Designing a minibinder for a Staphylococcus iron-sulfur cluster-binding protein

The target is an iron-sulfur cluster-binding protein from Staphylococcus, or possibly one domain of it.

Target sequence: MAKKPIQRNAIIALAHFKEEDAIPDLKEVAENDPRPLIRATAFWAIGQIQGDLAKPYIMAHYENEDEEVQIEMLKGLEMRRDG

Starting binder sequence: SKEEEIPKLLKEFKKNGSGSLKEVLMEIAKKEGIDPDSEDDDDMEIFVKAIIQVFADSDDPEQKAQAKKALIFLIKALRDEDFSLAELIELISN

Co-folded model of the target and the binder:
């Protein structure tokens, strides 16, 4: 059985509560997890927690990521587009 | 009874004052009939929901810190995707 929901749920919870203390660990996950889904969620969470302050960090990693991750990196930095 | 049991337990813990996160999770395991050595995903999902609820609702700084520590451990469980309640409790008790 897949274990991804447990890890993703924890990341999403930390993002929802805007937990700044989690940022170093979220960066470690975003940079090092072999699974694109988990990296994407971590980058998204960093953007949700830090907002515009995360932009230099997110963009520094953007070009080296899979397209799937890139989409979520941008979503994490911005409000959802209408449409 | 299963999904309804966890909100009731957390409400009672909140009403009765603080306990450690370990005590909350062990009481949930007892009420749900979950072996602390279980590595089953459905069992662990119950504990993750409980940890999130403690983190959201607790006014006890120690409980909140323990719940945050548990959540941060869970986001880094890349290599050790199967673990038990007993292992999680050891992490948050140190």
């Amino acid at each position: 059985m897949a274990k991804k929901p447990i890890q993703r749920n924890a990341i999403i919870a930390l993002a929802h509560f805007k937990e700044e203390d989690a940022i170093p660990d979220l960066k470690e996950v975003a940079e090092n997890d072999p699974r694109p889904l988990i990296r994407a969620t971590a980058f998204w969470a960093i953007g949700q927690i830090q907002g515009d302050l995360a932009k230099p960090y997110i963009m520094a990693h953007y070009e080296n990521e899979d397209e799937e991750v890139q989409i979520e990196m941008l979503k994490g930095l911005e409000m959802r587009r209408d449409g | 009874s299963k999904e309804e049991e966890i909100p009731k337990l957390l409400k009672e813990f909140k009403k009765n004052g603080s306990g450690s996160l370990k005590e909350v999770l062990m009481e949930i395991a007892k009420k749900e009939g979950i072996d602390p050595d279980s590595e089953d995903d459905d069992d662990m999902e119950i504990f993750v929901k409980a940890i999130i609820q403690v983190f959201a609702d607790s006014d006890d700084p120690e409980q909140k810190a323990q719940a945050k520590k548990a959540l941060i451990f869970l986001i880094k469980a890349l290599r050790d995707e199967d673990f038990s309640l007993a292992e999680l409790i050891e992490l948050i008790s140190n």

Every structure and binding outcome described here is predicted by computation rather than measured.

The first round changes binder lysine 68 to asparagine and isoleucine 75 to phenylalanine. Predicted binding is greatly reduced, and the starting design remains the baseline. Both residues lie in the binder's fourth helix. Lys68 forms salt bridges with target Glu19 and Asp21, while Ile75 nestles among target Ala10, Ile11, Leu14, Asp25 and Leu26. The variant cannot be placed reliably, so lost charge, added bulk or both could be responsible.

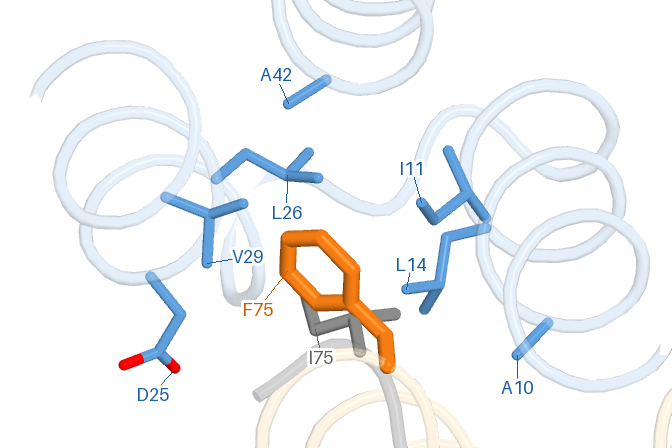
Isoleucine 75 to phenylalanine, with the old side chain in gray, the new one in orange, and target residues including Ile11, Leu14 and Leu26 in blue. Here and below, any dashes link polar atoms that lie close in one sampled model; the text counts only contacts that most of the models share.

Round two changes isoleucine 52 to leucine in the binder's third helix. The variant scores below the baseline and is dropped. Both side chains rest against target Ala13, so the contacts do not explain the predicted loss, though isoleucine's branching may fit better.

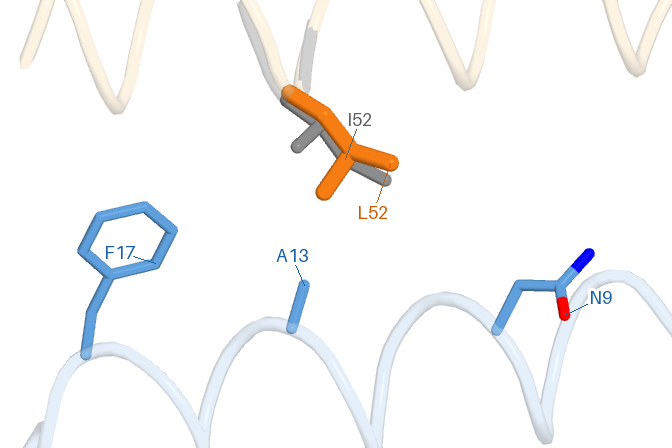
Isoleucine 52 to leucine, near target Asn9, Ala13 and Phe17.

Next, leucine 74 to lysine, in the fourth helix, brings a large predicted loss and is discarded. Leu74 only grazes target Ile6, Gln7 and Ala10, yet the lysine variant has no dependable bound model. A charge may be costly beside this largely nonpolar surface, or may disturb the binder's own packing.

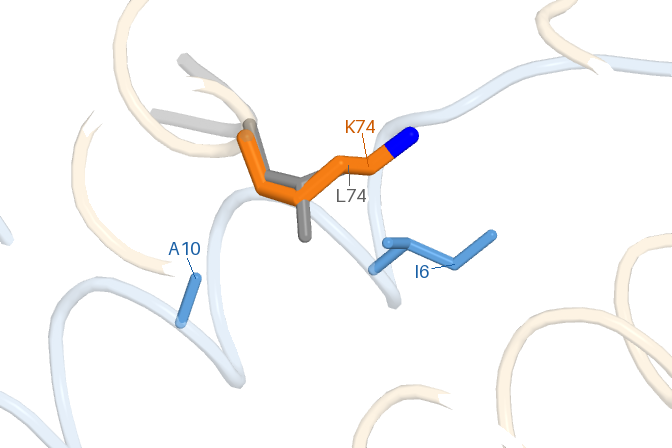
Leucine 74 to lysine, beside target Ile6 and Ala10.

In round four, aspartate 59 to lysine leaves predicted binding essentially unchanged and is not adopted. Neither version of this binder loop residue holds a contact with the target, which probably explains why reversing its charge is tolerated. Elsewhere, binder Arg79 comes against target Asp33 without evident benefit.

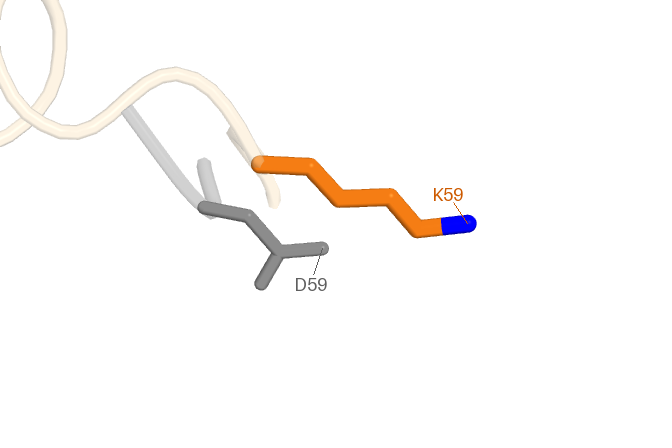
Aspartate 59 to lysine, with no target residue close enough to draw.

Changing glutamate 81 to aspartate, in the loop after the fourth helix, also scores level with the baseline, which stays. Glu81 merely brushes target Lys3, and the shorter aspartate makes no lasting contact. That marginal touch appears to contribute little.

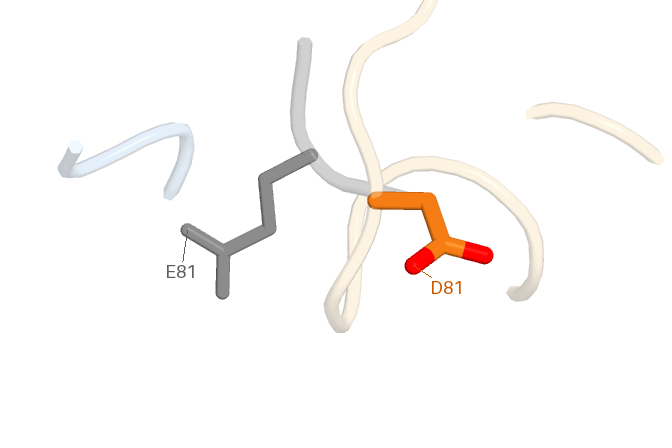
Glutamate 81 to aspartate, with the old binder overlaid on the new pose and no target residue near enough to draw.

Round six, lysine 68 to aspartate, is predicted to diminish binding sharply and is rejected. No trustworthy pose emerges. The substitution puts a negative charge where lysine pairs with target Glu19 and Asp21, plausibly turning attraction into repulsion.

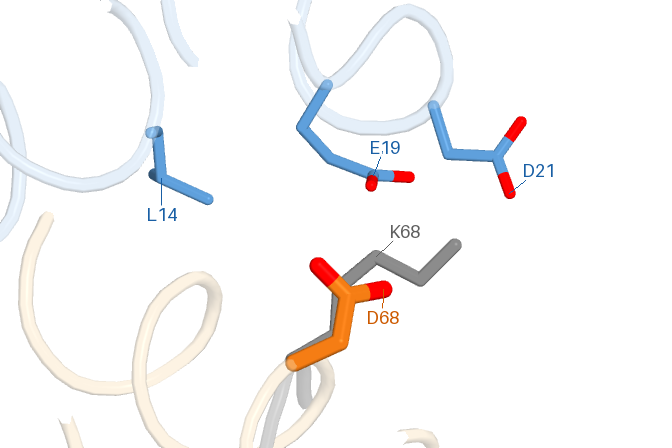
Lysine 68 to aspartate, near target Leu14, Glu19 and Asp21.

With isoleucine 52 to lysine, the design ranks far lower and is set aside. Ile52 covers the methyl group of target Ala13, whereas the lysine variant's placement is uncertain. Alanine offers nothing to offset a buried charge, so this site likely needs a hydrophobic side chain, and the leucine result suggests that shape matters too.

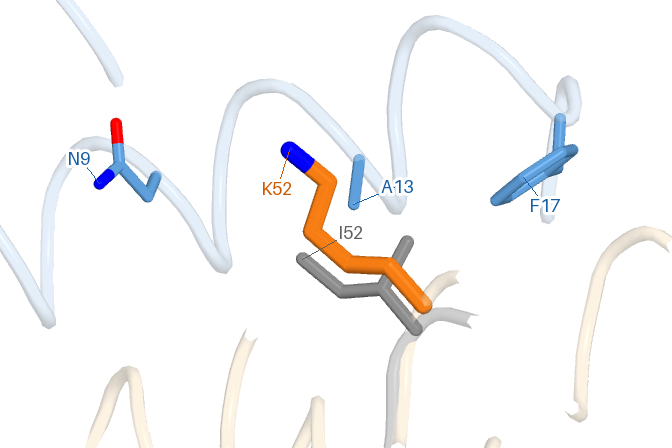
Isoleucine 52 to lysine, facing target Asn9, Ala13 and Phe17.

Round eight changes lysine 68 to glutamine. Predicted binding is reduced, and the lysine stays. Gln68 still touches target Glu19 and hydrogen bonds to it, but the salt bridges to Glu19 and Asp21 are gone. New contacts from binder Arg79 to target Asp33 and Pro34 do not compensate. Neutral glutamine falls between lysine and aspartate, as expected if this acidic site rewards positive charge.

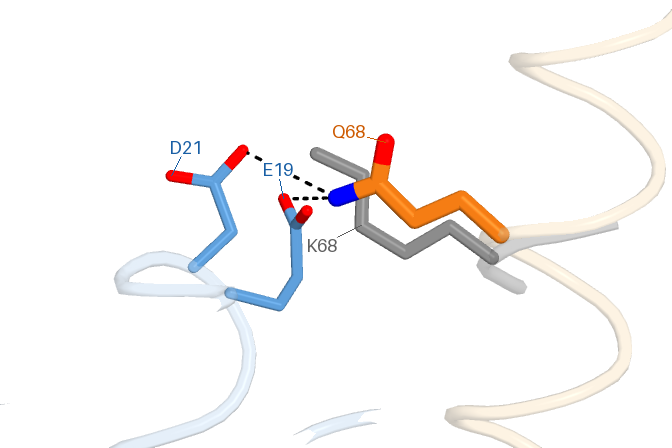
Lysine 68 to glutamine, beside target Glu19 and Asp21.

Round nine combines lysine 68 to tyrosine with leucine 71 to alanine. The pair scores far below the baseline and is abandoned. Tyrosine lacks the charge for the salt bridges, and alanine has little of the bulk that Leu71, also in the fourth helix, lays against target Ala10 and Leu14. The bound arrangement becomes uncertain, and the two effects cannot be separated.

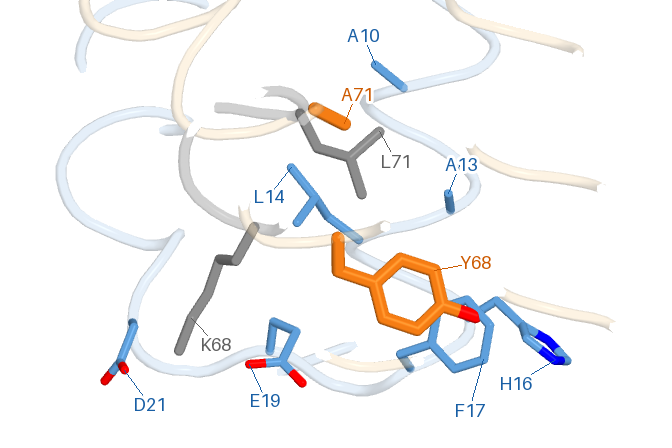
Lysine 68 to tyrosine and leucine 71 to alanine, overlaid on the earlier pose near target Ala10, Leu14, Glu19 and Asp21.

Round ten pairs glutamate 81 to proline with isoleucine 92 to valine. Predicted binding is improved, and both enter the baseline. Neither Pro81 nor position 92, in the fifth helix, contacts the target steadily. Elsewhere, binder Arg79 gains a salt bridge with target Glu28, while binder Phe55 loses touch with target Glu19. Proline restricts the backbone and might settle the loop near Arg79, but neither substitution can be credited alone.

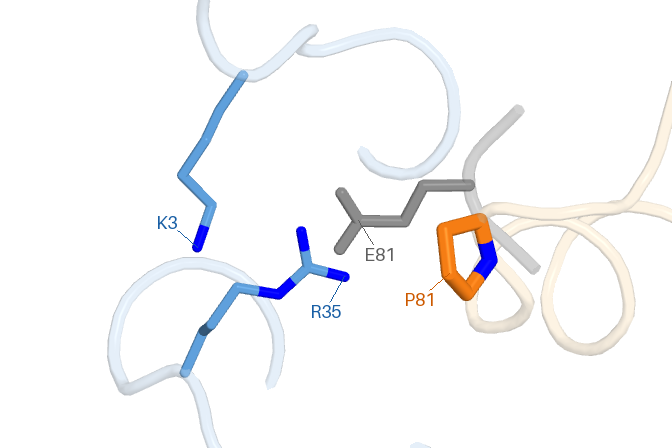
Glutamate 81 to proline, near target Lys3 and Arg35.

The next substitution, isoleucine 75 to aspartate, causes a large predicted loss and is not kept. In the baseline, Ile75 fills a pocket of target Ala10, Ile11, Leu14, Asp25, Leu26 and Val29, with a backbone hydrogen bond to Gln7. The variant yields no convincing complex. Aspartate probably fills this mostly hydrophobic space poorly, and would bury a negative charge near target Asp25.

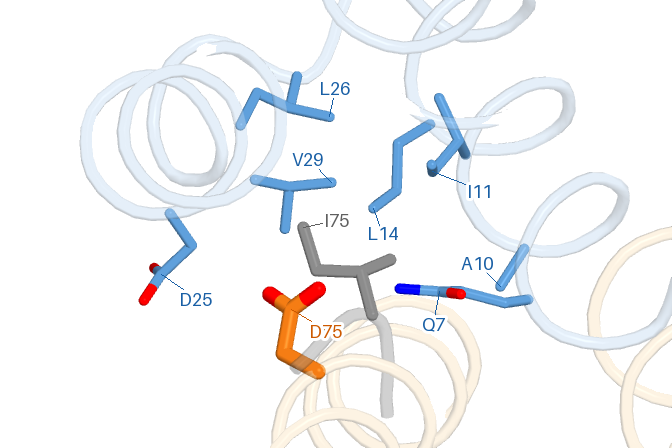
Isoleucine 75 to aspartate, overlaid on the earlier pose among target Ala10, Ile11, Leu14, Asp25, Leu26 and Val29.

Phenylalanine 55 to methionine, in the third helix, is predicted to boost binding and joins the baseline. Phe55 lies against target Phe17, and Met55 keeps that contact while also reaching Glu19. Nearby, binder Ile52 trades its contact with target Asn9 for one with Phe17. A flexible hydrophobic chain may let the helix settle against the target's ring better than a rigid aromatic group does.

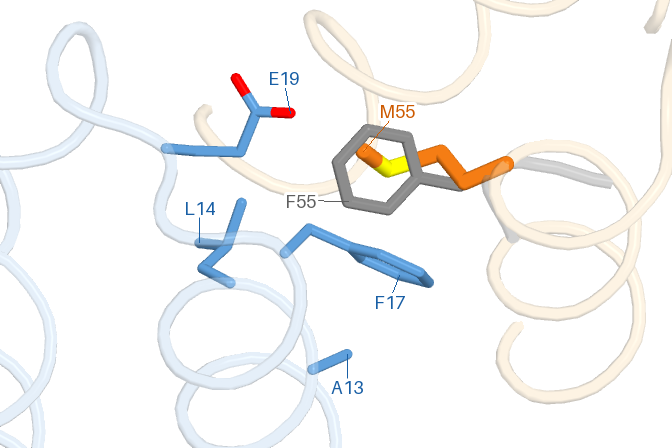
Phenylalanine 55 to methionine, near target Ala13, Leu14, Phe17 and Glu19.

Round thirteen changes methionine 44 to phenylalanine and isoleucine 75 to valine. This design ranks much lower, so neither is retained. In the third helix, Phe44 keeps methionine's contact with target Ile6 and adds Lys3. Binder Glu39 and Leu78 also engage that lysine, while binder Glu45 leaves target Ile6. Val75 preserves the backbone bond to target Gln7 but no longer reaches Leu14, Asp25 or Leu26. An underfilled pocket is a plausible cause, although Phe44 may contribute.

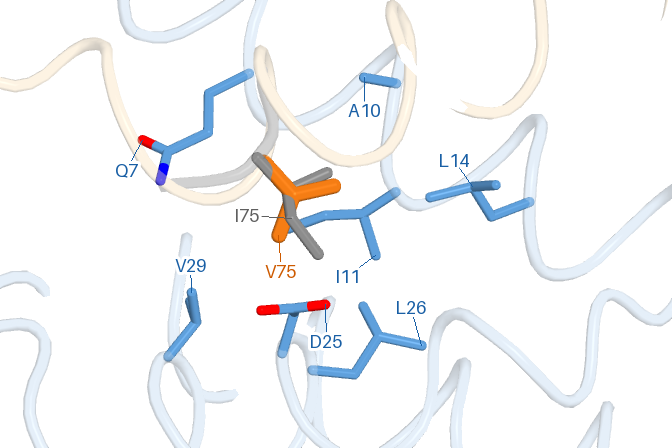
Isoleucine 75 to valine, among target Gln7, Ala10, Ile11, Leu14, Asp25, Leu26 and Val29.

For glutamate 4 to alanine, in the binder's first helix, predicted binding is about the same, and the baseline stands. Neither side chain engages the target. A new contact between binder Asp41 and target Ala2 makes no apparent difference.

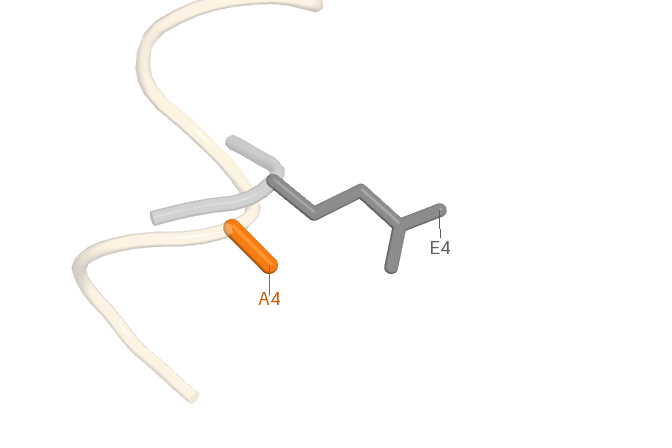
Glutamate 4 to alanine, with no target residue within drawing range.

Round fifteen, glutamate 45 to arginine in the third helix, gives a predicted gain and is carried forward. Glu45 touches target Ile6 and forms a salt bridge with target Lys4, whereas Arg45 keeps only the Ile6 contact. However, binder Leu78 now meets target Lys3, and binder Pro81 and Phe83 form backbone hydrogen bonds with it. The gain may therefore be indirect, with the target's N-terminal segment settling against the binder loop in a way that outweighs the lost salt bridge.

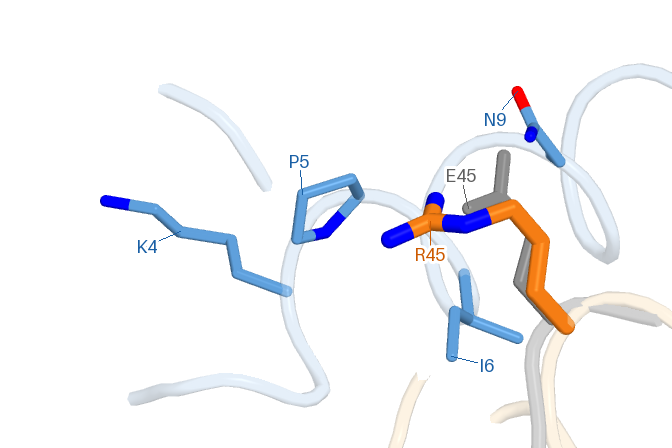
Glutamate 45 to arginine, near target Lys4, Pro5, Ile6 and Asn9.

Round sixteen combines isoleucine 52 to valine with leucine 71 to phenylalanine. Predicted binding falls steeply, and both are rejected. Val52 only skims target Ala13 and Phe17, which isoleucine covers, while Phe71 adds Ala13 to leucine's contacts with target Ala10 and Leu14. Binder Arg45 and Leu74 gain contacts, but binder Asp41 loses its salt bridge to target Lys3, and binder Val48 and Ile72 part from target Ile6 and Asp21, respectively. Redistributing bulk may shift the helices, though neither substitution is tested alone.

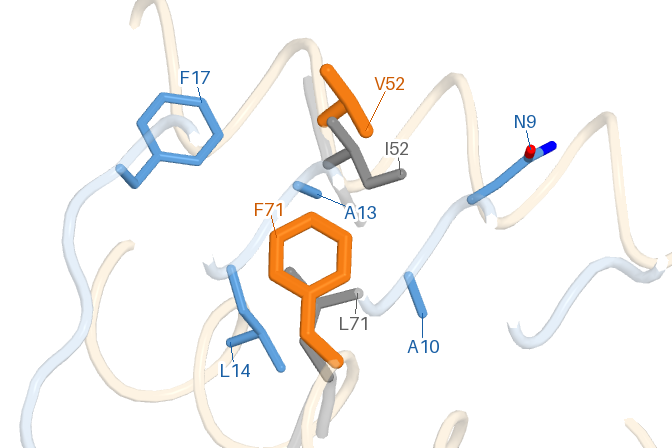
Leucine 71 to phenylalanine and isoleucine 52 to valine, near target Ala10, Ala13, Leu14 and Phe17.

The best design is thus the baseline from round fifteen, carrying Arg45, Met55, Pro81 and Val92. It ranks far higher than the start in predicted binding, and its interface is modelled with confidence.

Final binder sequence: SKEEEIPKLLKEFKKNGSGSLKEVLMEIAKKEGIDPDSEDDDDMRIFVKAIIQVMADSDDPEQKAQAKKALIFLIKALRDPDFSLAELIELVSN

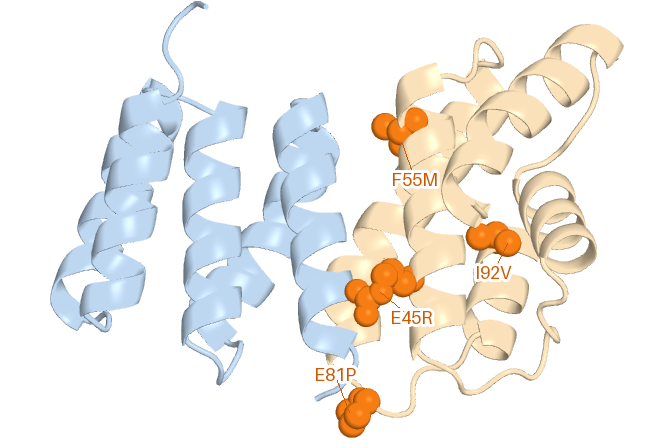
The final complex, with the target in pale blue, the binder in pale orange, and side chains that differ from the start as orange spheres.

The predictions favor a closely fitted hydrophobic center on the binder's third and fourth helices. Ile75 fills the pocket around target Ile11, Leu14 and Leu26, with binder Leu71 and Ile72 alongside. Isoleucine at 52 and methionine at 55 suit target Ala13 and Phe17, while binder Met44, Arg45, Val48 and Leu78 gather around target Ile6.

At the edges, the models favor a positive charge at binder position 68, facing target Glu19 and Asp21. They also pair binder Lys76 with target Asp25 and binder Arg79 with target Glu28 and Asp33, and hold target Lys3 through binder Asp41 and the loop around Pro81. The predictions argue against removing the positive charge at 68, adding charge at 52, 74 or 75, or reshaping Ile52. Resizing the side chains at 71 and 75 also looks risky, although that evidence comes from paired substitutions.